# Tuning a nanobody against an antibiotic acetyltransferase

The starting design is a 121-residue nanobody modelled against an antibiotic acetyltransferase from Nibribacter ruber, with all three CDR loops and part of its framework touching the target. Structures and outcomes alike are computed, so every statement about binding is a prediction rather than a measurement.

Target sequence: MAGEDPDIFSKGDIVIGNDVWIGAHSIVLSGVTIGNGAIIGANSVVTKDLPPYSIAVGTPAKVIKYRFEPEIIEKLQQIQWWNWDKDKFNKNRQLFQGKLTTDKLDTLV

Starting nanobody: QVQLQESGGGLVQAGGSLRLSCAASGTLSSDSIMGWYRQAPGKEREFVAAIVRDGSAEYADSVKGRFTISRDNAKNTVYLQMNSLKPEDTAVYYCAVLNIFRGGHRITEYWGQGTQVTVSS

Folding the sequences together gives this model.
């Protein structure tokens, strides 16, 4: 099932970055920022900001792992692939195929 | 494409122990997270514990110190050792796997059918 739709009713916006996956039955509290690329496991309660590319589970949600090594995360945040136009996506499709490596990130056109 | 089979549930007296097992068939990603959830009658399903391949684990506050999650990566099997069981631990326990494939393009979640744990006073 799709993740829960966050509601904004109180003290601040919920900010959800790009490439975020939210597991079913999870709750995100108001005022929380969920960083780009974060993954939230099912039945989690997110009470604090989650860093980019973190994987969090539980009540309250805690980071259990990151999707990538810190260097790769830093490079992904710099390139901001979610802002690419269609041409740039097509020229760099290898980024989204197979293992993500620094070599792929260093050879983008 | 991943199938999960739980086992080890049953009836136990308060203070007792049970060990749950869940074997996964199919392909688990290198970034897979295996976990346990539970649902008591009339209640929402809740997180119990989760573990990554390197052994790092997180627990719900209500079970910390009593339950231990572990996994055998060679067998694609996750375990939940439940000690000092209480009547409020009575629930159907579900195994779950979150597969996170490298490259970040596919995230899939699989659930078992559940195994009943009943803790009598």
């Amino acid at each position: 099932m799709a993740g829960e739709d966050p509601d904004i009713f109180s003290k601040g916006d919920i900010v959800i970055g790009n490439d975020v996956w939210i597991g079913a039955h999870s709750i995100v509290l108001s005022g929380v920022t969920i960083g780009n690329g974060a993954i939230i496991g099912a039945n989690s309660v997110v009470t604090k900001d989650l860093p980019p590319y973190s994987i969090a589970v539980g009540t309250p949600a805690k980071v259990i792992k990151y999707r990538f090594e810190p260097e790769i995360i830093e490079k992904l945040q710099q390139i901001q692939w979610w802002n690419w136009d269609k041409d740039k996506f097509n020229k760099n499709r290898q980024l989204f195929q197979g293992k993500l490596t620094t070599d792929k990130l260093d050879t983008l056109v | 494409q991943v199938q999960l089979q739980e086992s080890g549930g049953g009836l136990v007296q308060a203070g007792g122990s049970l060990r749950l097992s869940c074997a996964a068939s199919g392909t688990l990603s290198s970034d897979s997270i295996m976990g346990w959830y539970r649902q008591a009658p009339g209640k929402e399903r809740e997180f119990v514990a989760a573990i990554v391949r390197d052994g790092s684990a997180e627990y719900a506050d209500s079970v910390k110190g009593r339950f231990t999650i572990s996994r055998d990566n060679a067998k694609n099997t996750v375990y939940l050792q439940m000690n000092s069981l209480k009547p409020e631990d009575t629930a159907v326990y579900y195994c779950a796997v979150l597969n996170i494939f490298r490259g970040g393009h596919r995230i899939t979640e699989y659930w078992g059918q559940g195994t009943q744990v009943t803790v009598s006073s």

Numbering runs sequentially along each chain, without an antibody scheme. The binder's CDR1 and CDR2 meet target strands around Ile55, Ile64 and Lys65. Its CDR3 covers target Trp21 and Ile39, while its framework hydrogen-bonds to target Ala42 and Asn43.

Each trial mutates the running best, initially this design.

## Trial 1

Q: What happens when binder Ile51 changes to Pro and Gly103 to Asp?

A: The pair underperforms badly in silico, with no reliable pose. Ile51 in CDR2 only grazes target Ile64, and Gly103 in CDR3 has no lasting contact. Proline may distort the backbone, but either mutation could be responsible.

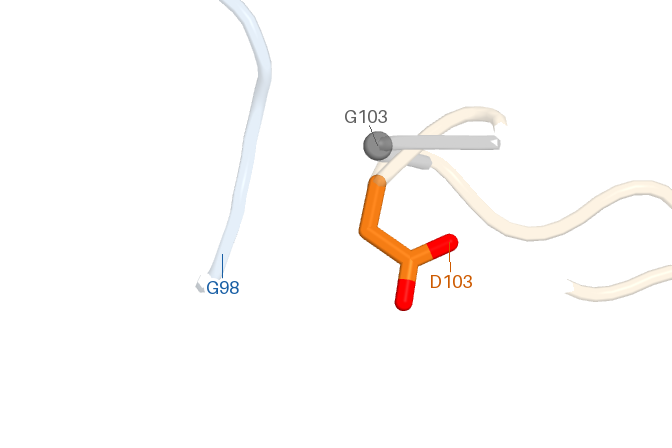
Gly103 to Asp near target Gly98, with the old side chain gray, the new one orange and target residues blue. These views use one predicted model apiece and draw its polar contacts as dashes; a bond that most other predictions lack is treated as absent in the text.

## Trial 2

Q: How does the binder take Val52 to Phe with Leu98 to Met?

A: Severe destabilization is predicted, and the binder's placement becomes uncertain. Val52 in CDR2 normally rests against target Ile64 and Lys65, and Leu98 in CDR3 against target Trp21. Both replacements are hydrophobic, so size or shape may be the problem.

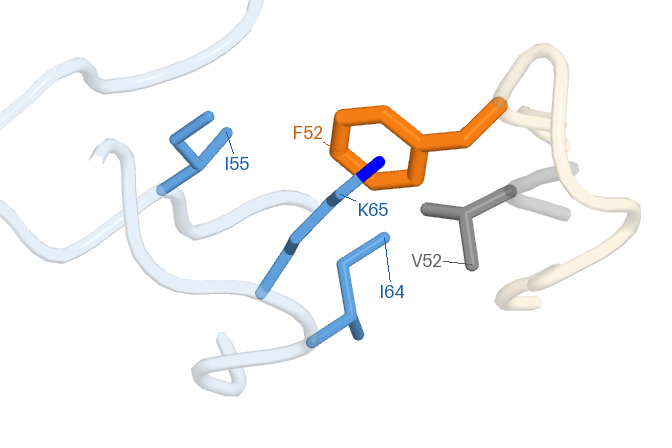
Val52 to Phe beside target Ile55, Ile64 and Lys65.

## Trial 3

Q: What does Ile107 to Leu do in the binder's CDR3?

A: It underperforms in silico. Both isomers contact target Trp21 and Ile39, so the contacts don't explain the difference. Isoleucine's branching may simply fit better.

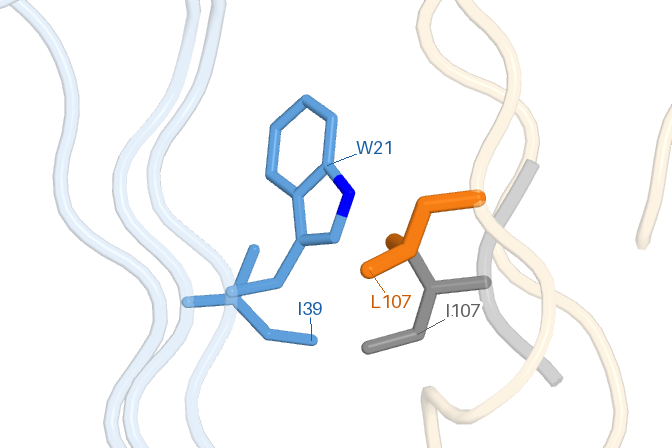
Ile107 to Leu beside target Trp21 and Ile39.

## Trial 4

Q: What about binder Asp31 to Glu with Ala50 to Gly?

A: Together they are predicted to destabilize the complex. In CDR1, Glu31 keeps the salt bridge to target Lys65 but loses aspartate's close packing. In CDR2, Gly50 gives up a faint contact with target Val57. Either loss could matter.

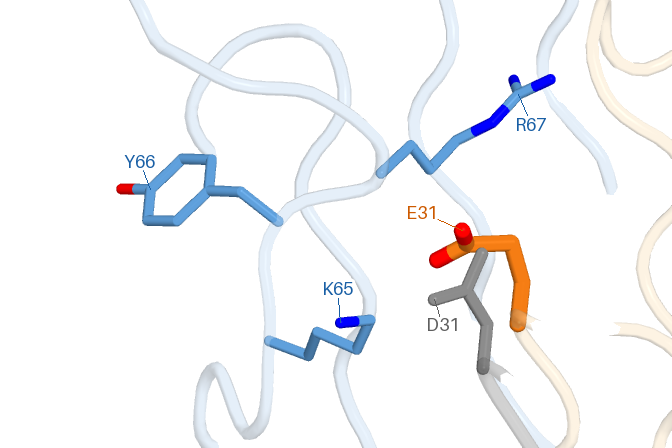
Asp31 to Glu near target Lys65, Tyr66 and Arg67.

## Trial 5

Q: How does binder Asp31 to Tyr fare?

A: It underperforms by a wide margin in silico. The neutral ring only brushes target Lys65 and Arg67, and the salt bridge from this position disappears. Binder Asp54 pairs with Lys65 instead, and binder His105 reaches target Trp81, but these gains apparently cannot compensate.

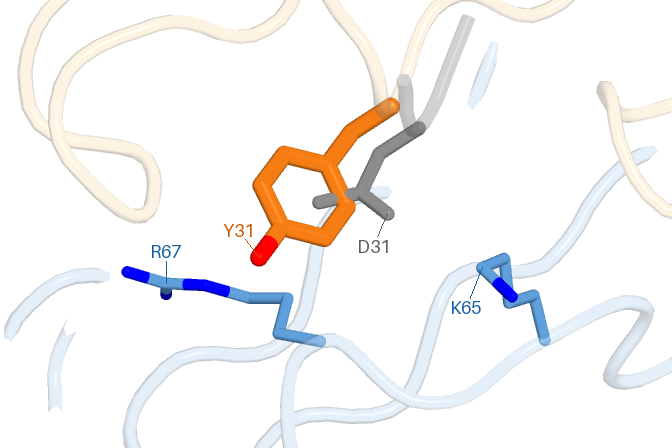
Asp31 to Tyr near target Lys65 and Arg67.

## Trial 6

Q: What follows from binder Val52 to Asp and Ile107 to Met?

A: The complex is predicted to be strongly destabilized, and no dependable pose emerges. Aspartate brings charge to a spot beside target Ile64, while flexible methionine replaces a branched contact with target Trp21 and Ile39. Their effects can't be separated.

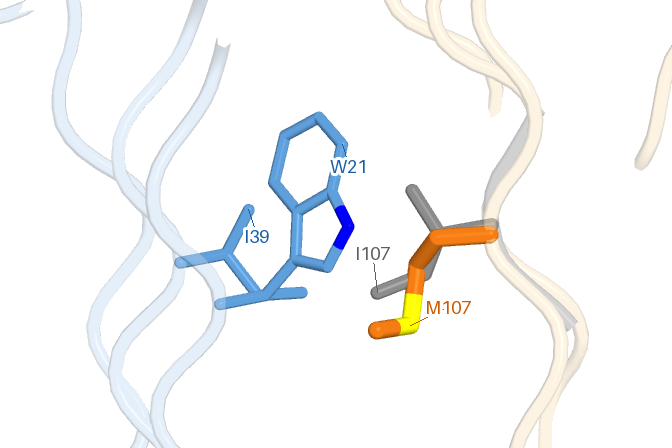
Ile107 to Met beside target Trp21 and Ile39.

## Trial 7

Q: What if binder Asp31 changes to Gly and His105 to Arg?

A: This variant underperforms in silico. In CDR3, Arg105 keeps histidine's contact with target Phe96 and adds a hydrogen bond to its backbone. Gly31, however, cannot form a salt bridge with target Lys65, which may outweigh that gain.

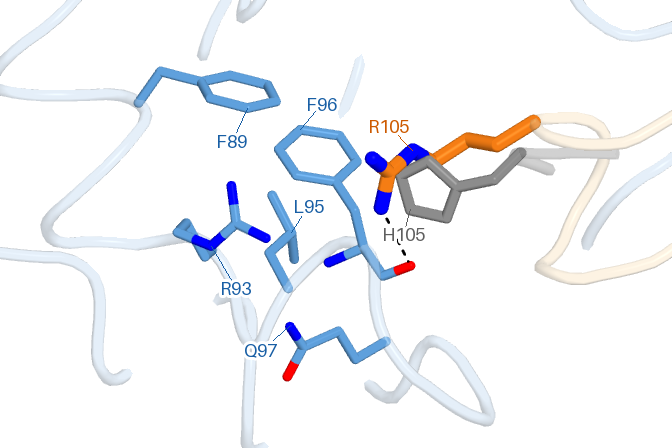
His105 to Arg near target Leu95, Phe96 and Gln97.

## Trial 8

Q: How do Ile33 to Trp and Arg102 to Tyr affect the binder?

A: They are predicted to destabilize the complex greatly, leaving its arrangement unresolved. Ile33 in CDR1 ordinarily lies against target Ile55, while Arg102 in CDR3 skims target Gly98 and Lys99. Tryptophan may be too bulky, though tyrosine could contribute.

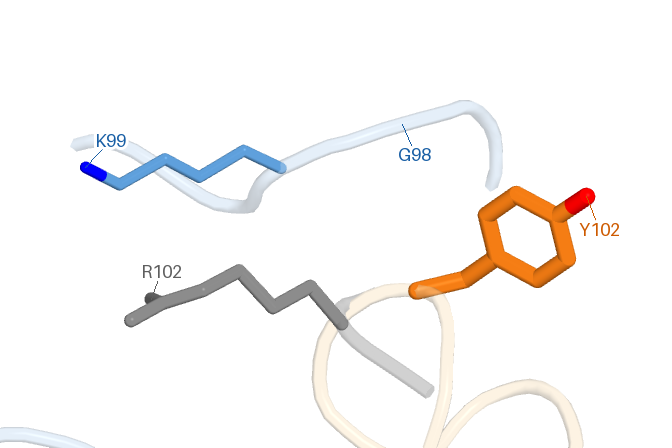
Arg102 to Tyr, overlaid on the earlier pose, near target Gly98 and Lys99.

## Trial 9

Q: What comes of binder Ile100 to Thr?

A: It performs about equally in silico, and the running best stays. Isoleucine at this CDR3 position contacts target Ile39 and Ile55, whereas the smaller, polar threonine only grazes Ile39. That packing seems to contribute little.

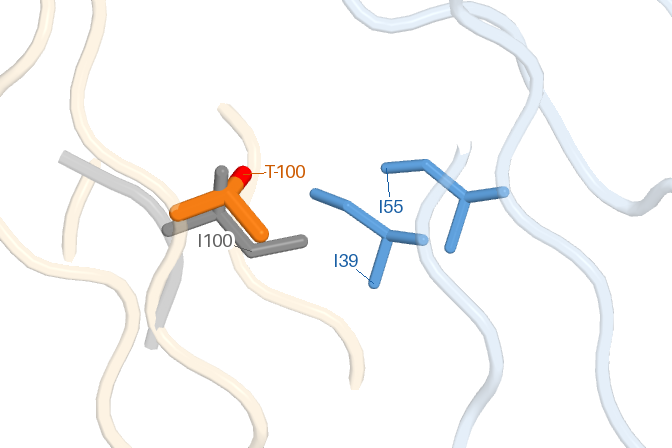
Ile100 to Thr near target Ile39 and Ile55.

## Trial 10

Q: What is the effect of binder Leu98 to Pro?

A: The variant underperforms heavily in silico and has no trustworthy pose. Proline probably cannot reproduce leucine's contact with target Trp21, and its rigid backbone may disturb the base of CDR3.

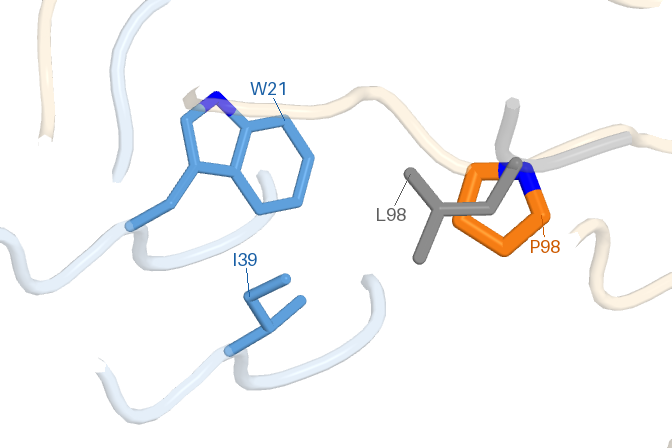
Leu98 to Pro, overlaid on the earlier pose, near target Trp21 and Ile39.

## Trial 11

Q: How does binder Ser56 to Tyr combine with Leu98 to Ile?

A: The prediction is a destabilized complex. Tyr56 in CDR2 makes fuller contact with target Ile64 than serine does, but Ile98 only just reaches target Trp21 and Gly41. Weaker packing against Trp21 is a plausible cause, though not isolated here.

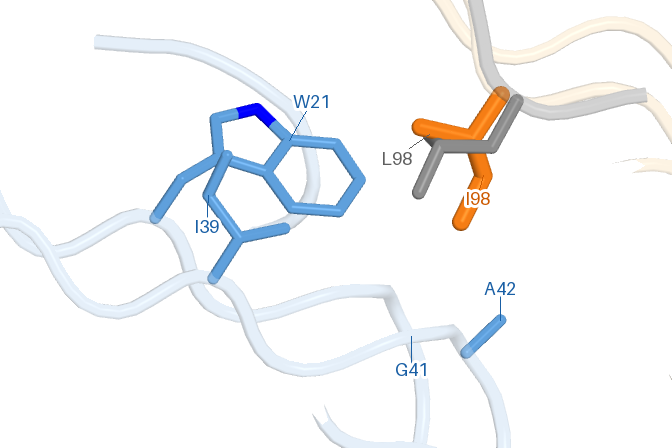
Leu98 to Ile near target Trp21, Ile39, Gly41 and Ala42.

## Trial 12

Q: What does Glu58 to Pro do in the binder's CDR2?

A: In silico, it underperforms. Glutamate stretches across target Val57, Lys62 and Ile64, while proline retains only Ile64. Binder Ile33 gains contact with Ile64, but binder Val52 loses target Lys65. Glutamate's reach, and perhaps its charge near Lys62, seems useful.

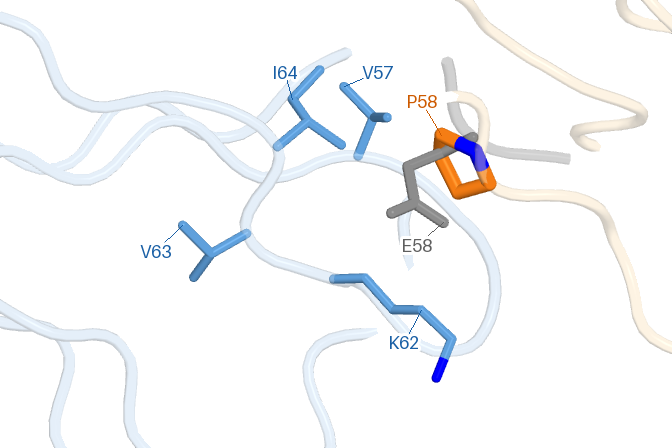
Glu58 to Pro beside target Val57, Lys62 and Ile64.

## Trial 13

Q: What happens with binder Glu109 to Arg?

A: A large destabilization is predicted, with no clear pose. Glu109 in CDR3 touches target Trp21 and Ala42 only lightly, so its contacts hardly explain this. The longer, oppositely charged arginine might crowd the interface or unsettle the loop.

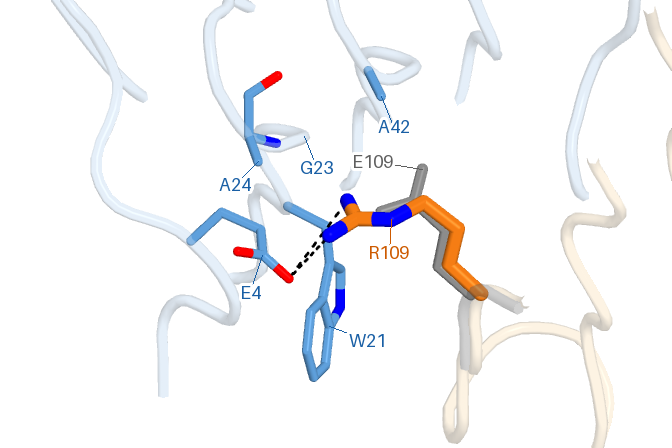
Glu109 to Arg near target Glu4, Trp21 and Ala42.

## Trial 14

Q: What happens with binder Gly103 to Met?

A: It outperforms the running best in silico and replaces it. Where glycine has no lasting contact, methionine nestles among target Leu76, Trp81, Leu95, Phe96 and Leu100. Burying this hydrophobic patch likely drives the gain. Hydrogen bonds also appear from binder Arg102's backbone to target Arg67, and from binder Glu109 to target Ala42's backbone.

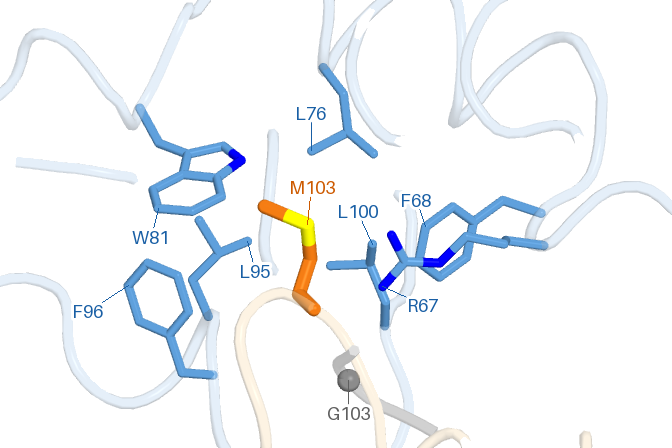
Gly103 to Met among target Leu76, Trp81, Leu95, Phe96 and Leu100.

## Trial 15

Q: With Met103 carried forward, how does binder Ile33 to Arg fare?

A: It is predicted to destabilize the complex sharply, and the pose becomes unreliable. A long, charged side chain replaces a compact hydrophobic one against target Ile55. As with tryptophan earlier, there may be too little room.

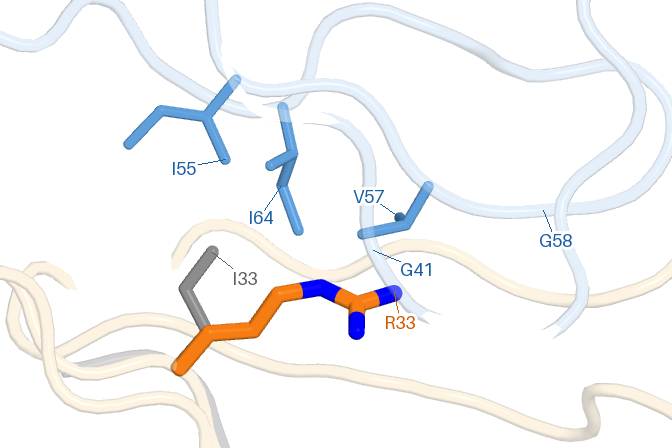
Ile33 to Arg, overlaid on the earlier pose, near target Ile55, Val57 and Ile64.

## Trial 16

Q: What about binder Arg102 to Asp with Met103 to Leu?

A: The pair is predicted to stabilize the complex and becomes the running best. Asp102 lies against target Phe68, Lys99 and Leu100, hydrogen-bonding to Leu100's backbone, and its charge may suit Lys99. Leu103 stays in the hydrophobic patch, trading target Leu76 for Phe68. The hydrogen bonds gained in trial 14 disappear, and neither mutation can be credited alone.

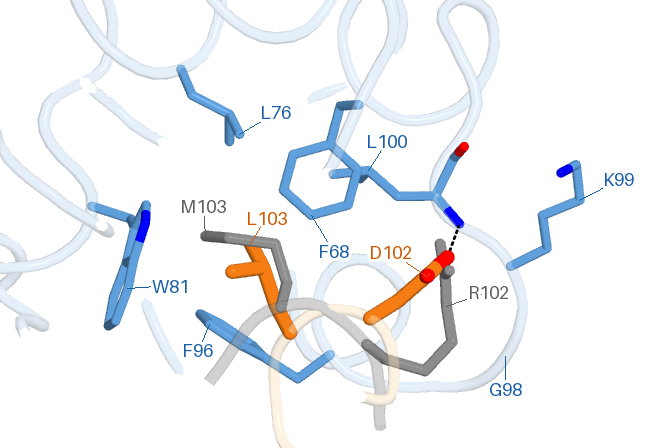
Arg102 to Asp and Met103 to Leu near target Phe68, Trp81, Phe96, Lys99 and Leu100.

## What this target wants

The overall best design carries Arg102 to Asp and Gly103 to Leu. It far outperforms the start in silico, with a confidently predicted interface.

Final nanobody: QVQLQESGGGLVQAGGSLRLSCAASGTLSSDSIMGWYRQAPGKEREFVAAIVRDGSAEYADSVKGRFTISRDNAKNTVYLQMNSLKPEDTAVYYCAVLNIFDLGHRITEYWGQGTQVTVSS

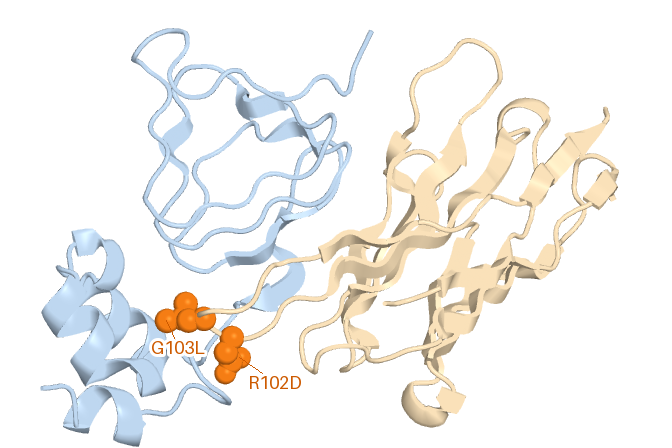
The final complex, with the target pale blue, the binder pale orange and side chains that differ from the start as orange spheres.

The predictions favor a hydrophobic side chain at binder position 103, reaching the target patch around Trp81, Leu95, Phe96 and Leu100. Methionine helps alone, and leucine with Asp102 does better still.

They also favor keeping the binder's compact hydrophobic residues: Ile33 against target Ile55, Val52 against Ile64, Leu98 against Trp21, and Ile107 against Trp21 and Ile39. Binder Asp31 and Glu58 supply acidic side chains near target Lys65 and Lys62. Binder Ile100 tolerates threonine, while the framework contacts from Tyr37, Arg45, Phe47 and Trp111 persist untested.

The changes to avoid, by these predictions, are arginine at binder positions 33 and 109, proline at 58 and 98, and tyrosine at 31. Even exchanging isoleucine for leucine at 107 carries a predicted cost.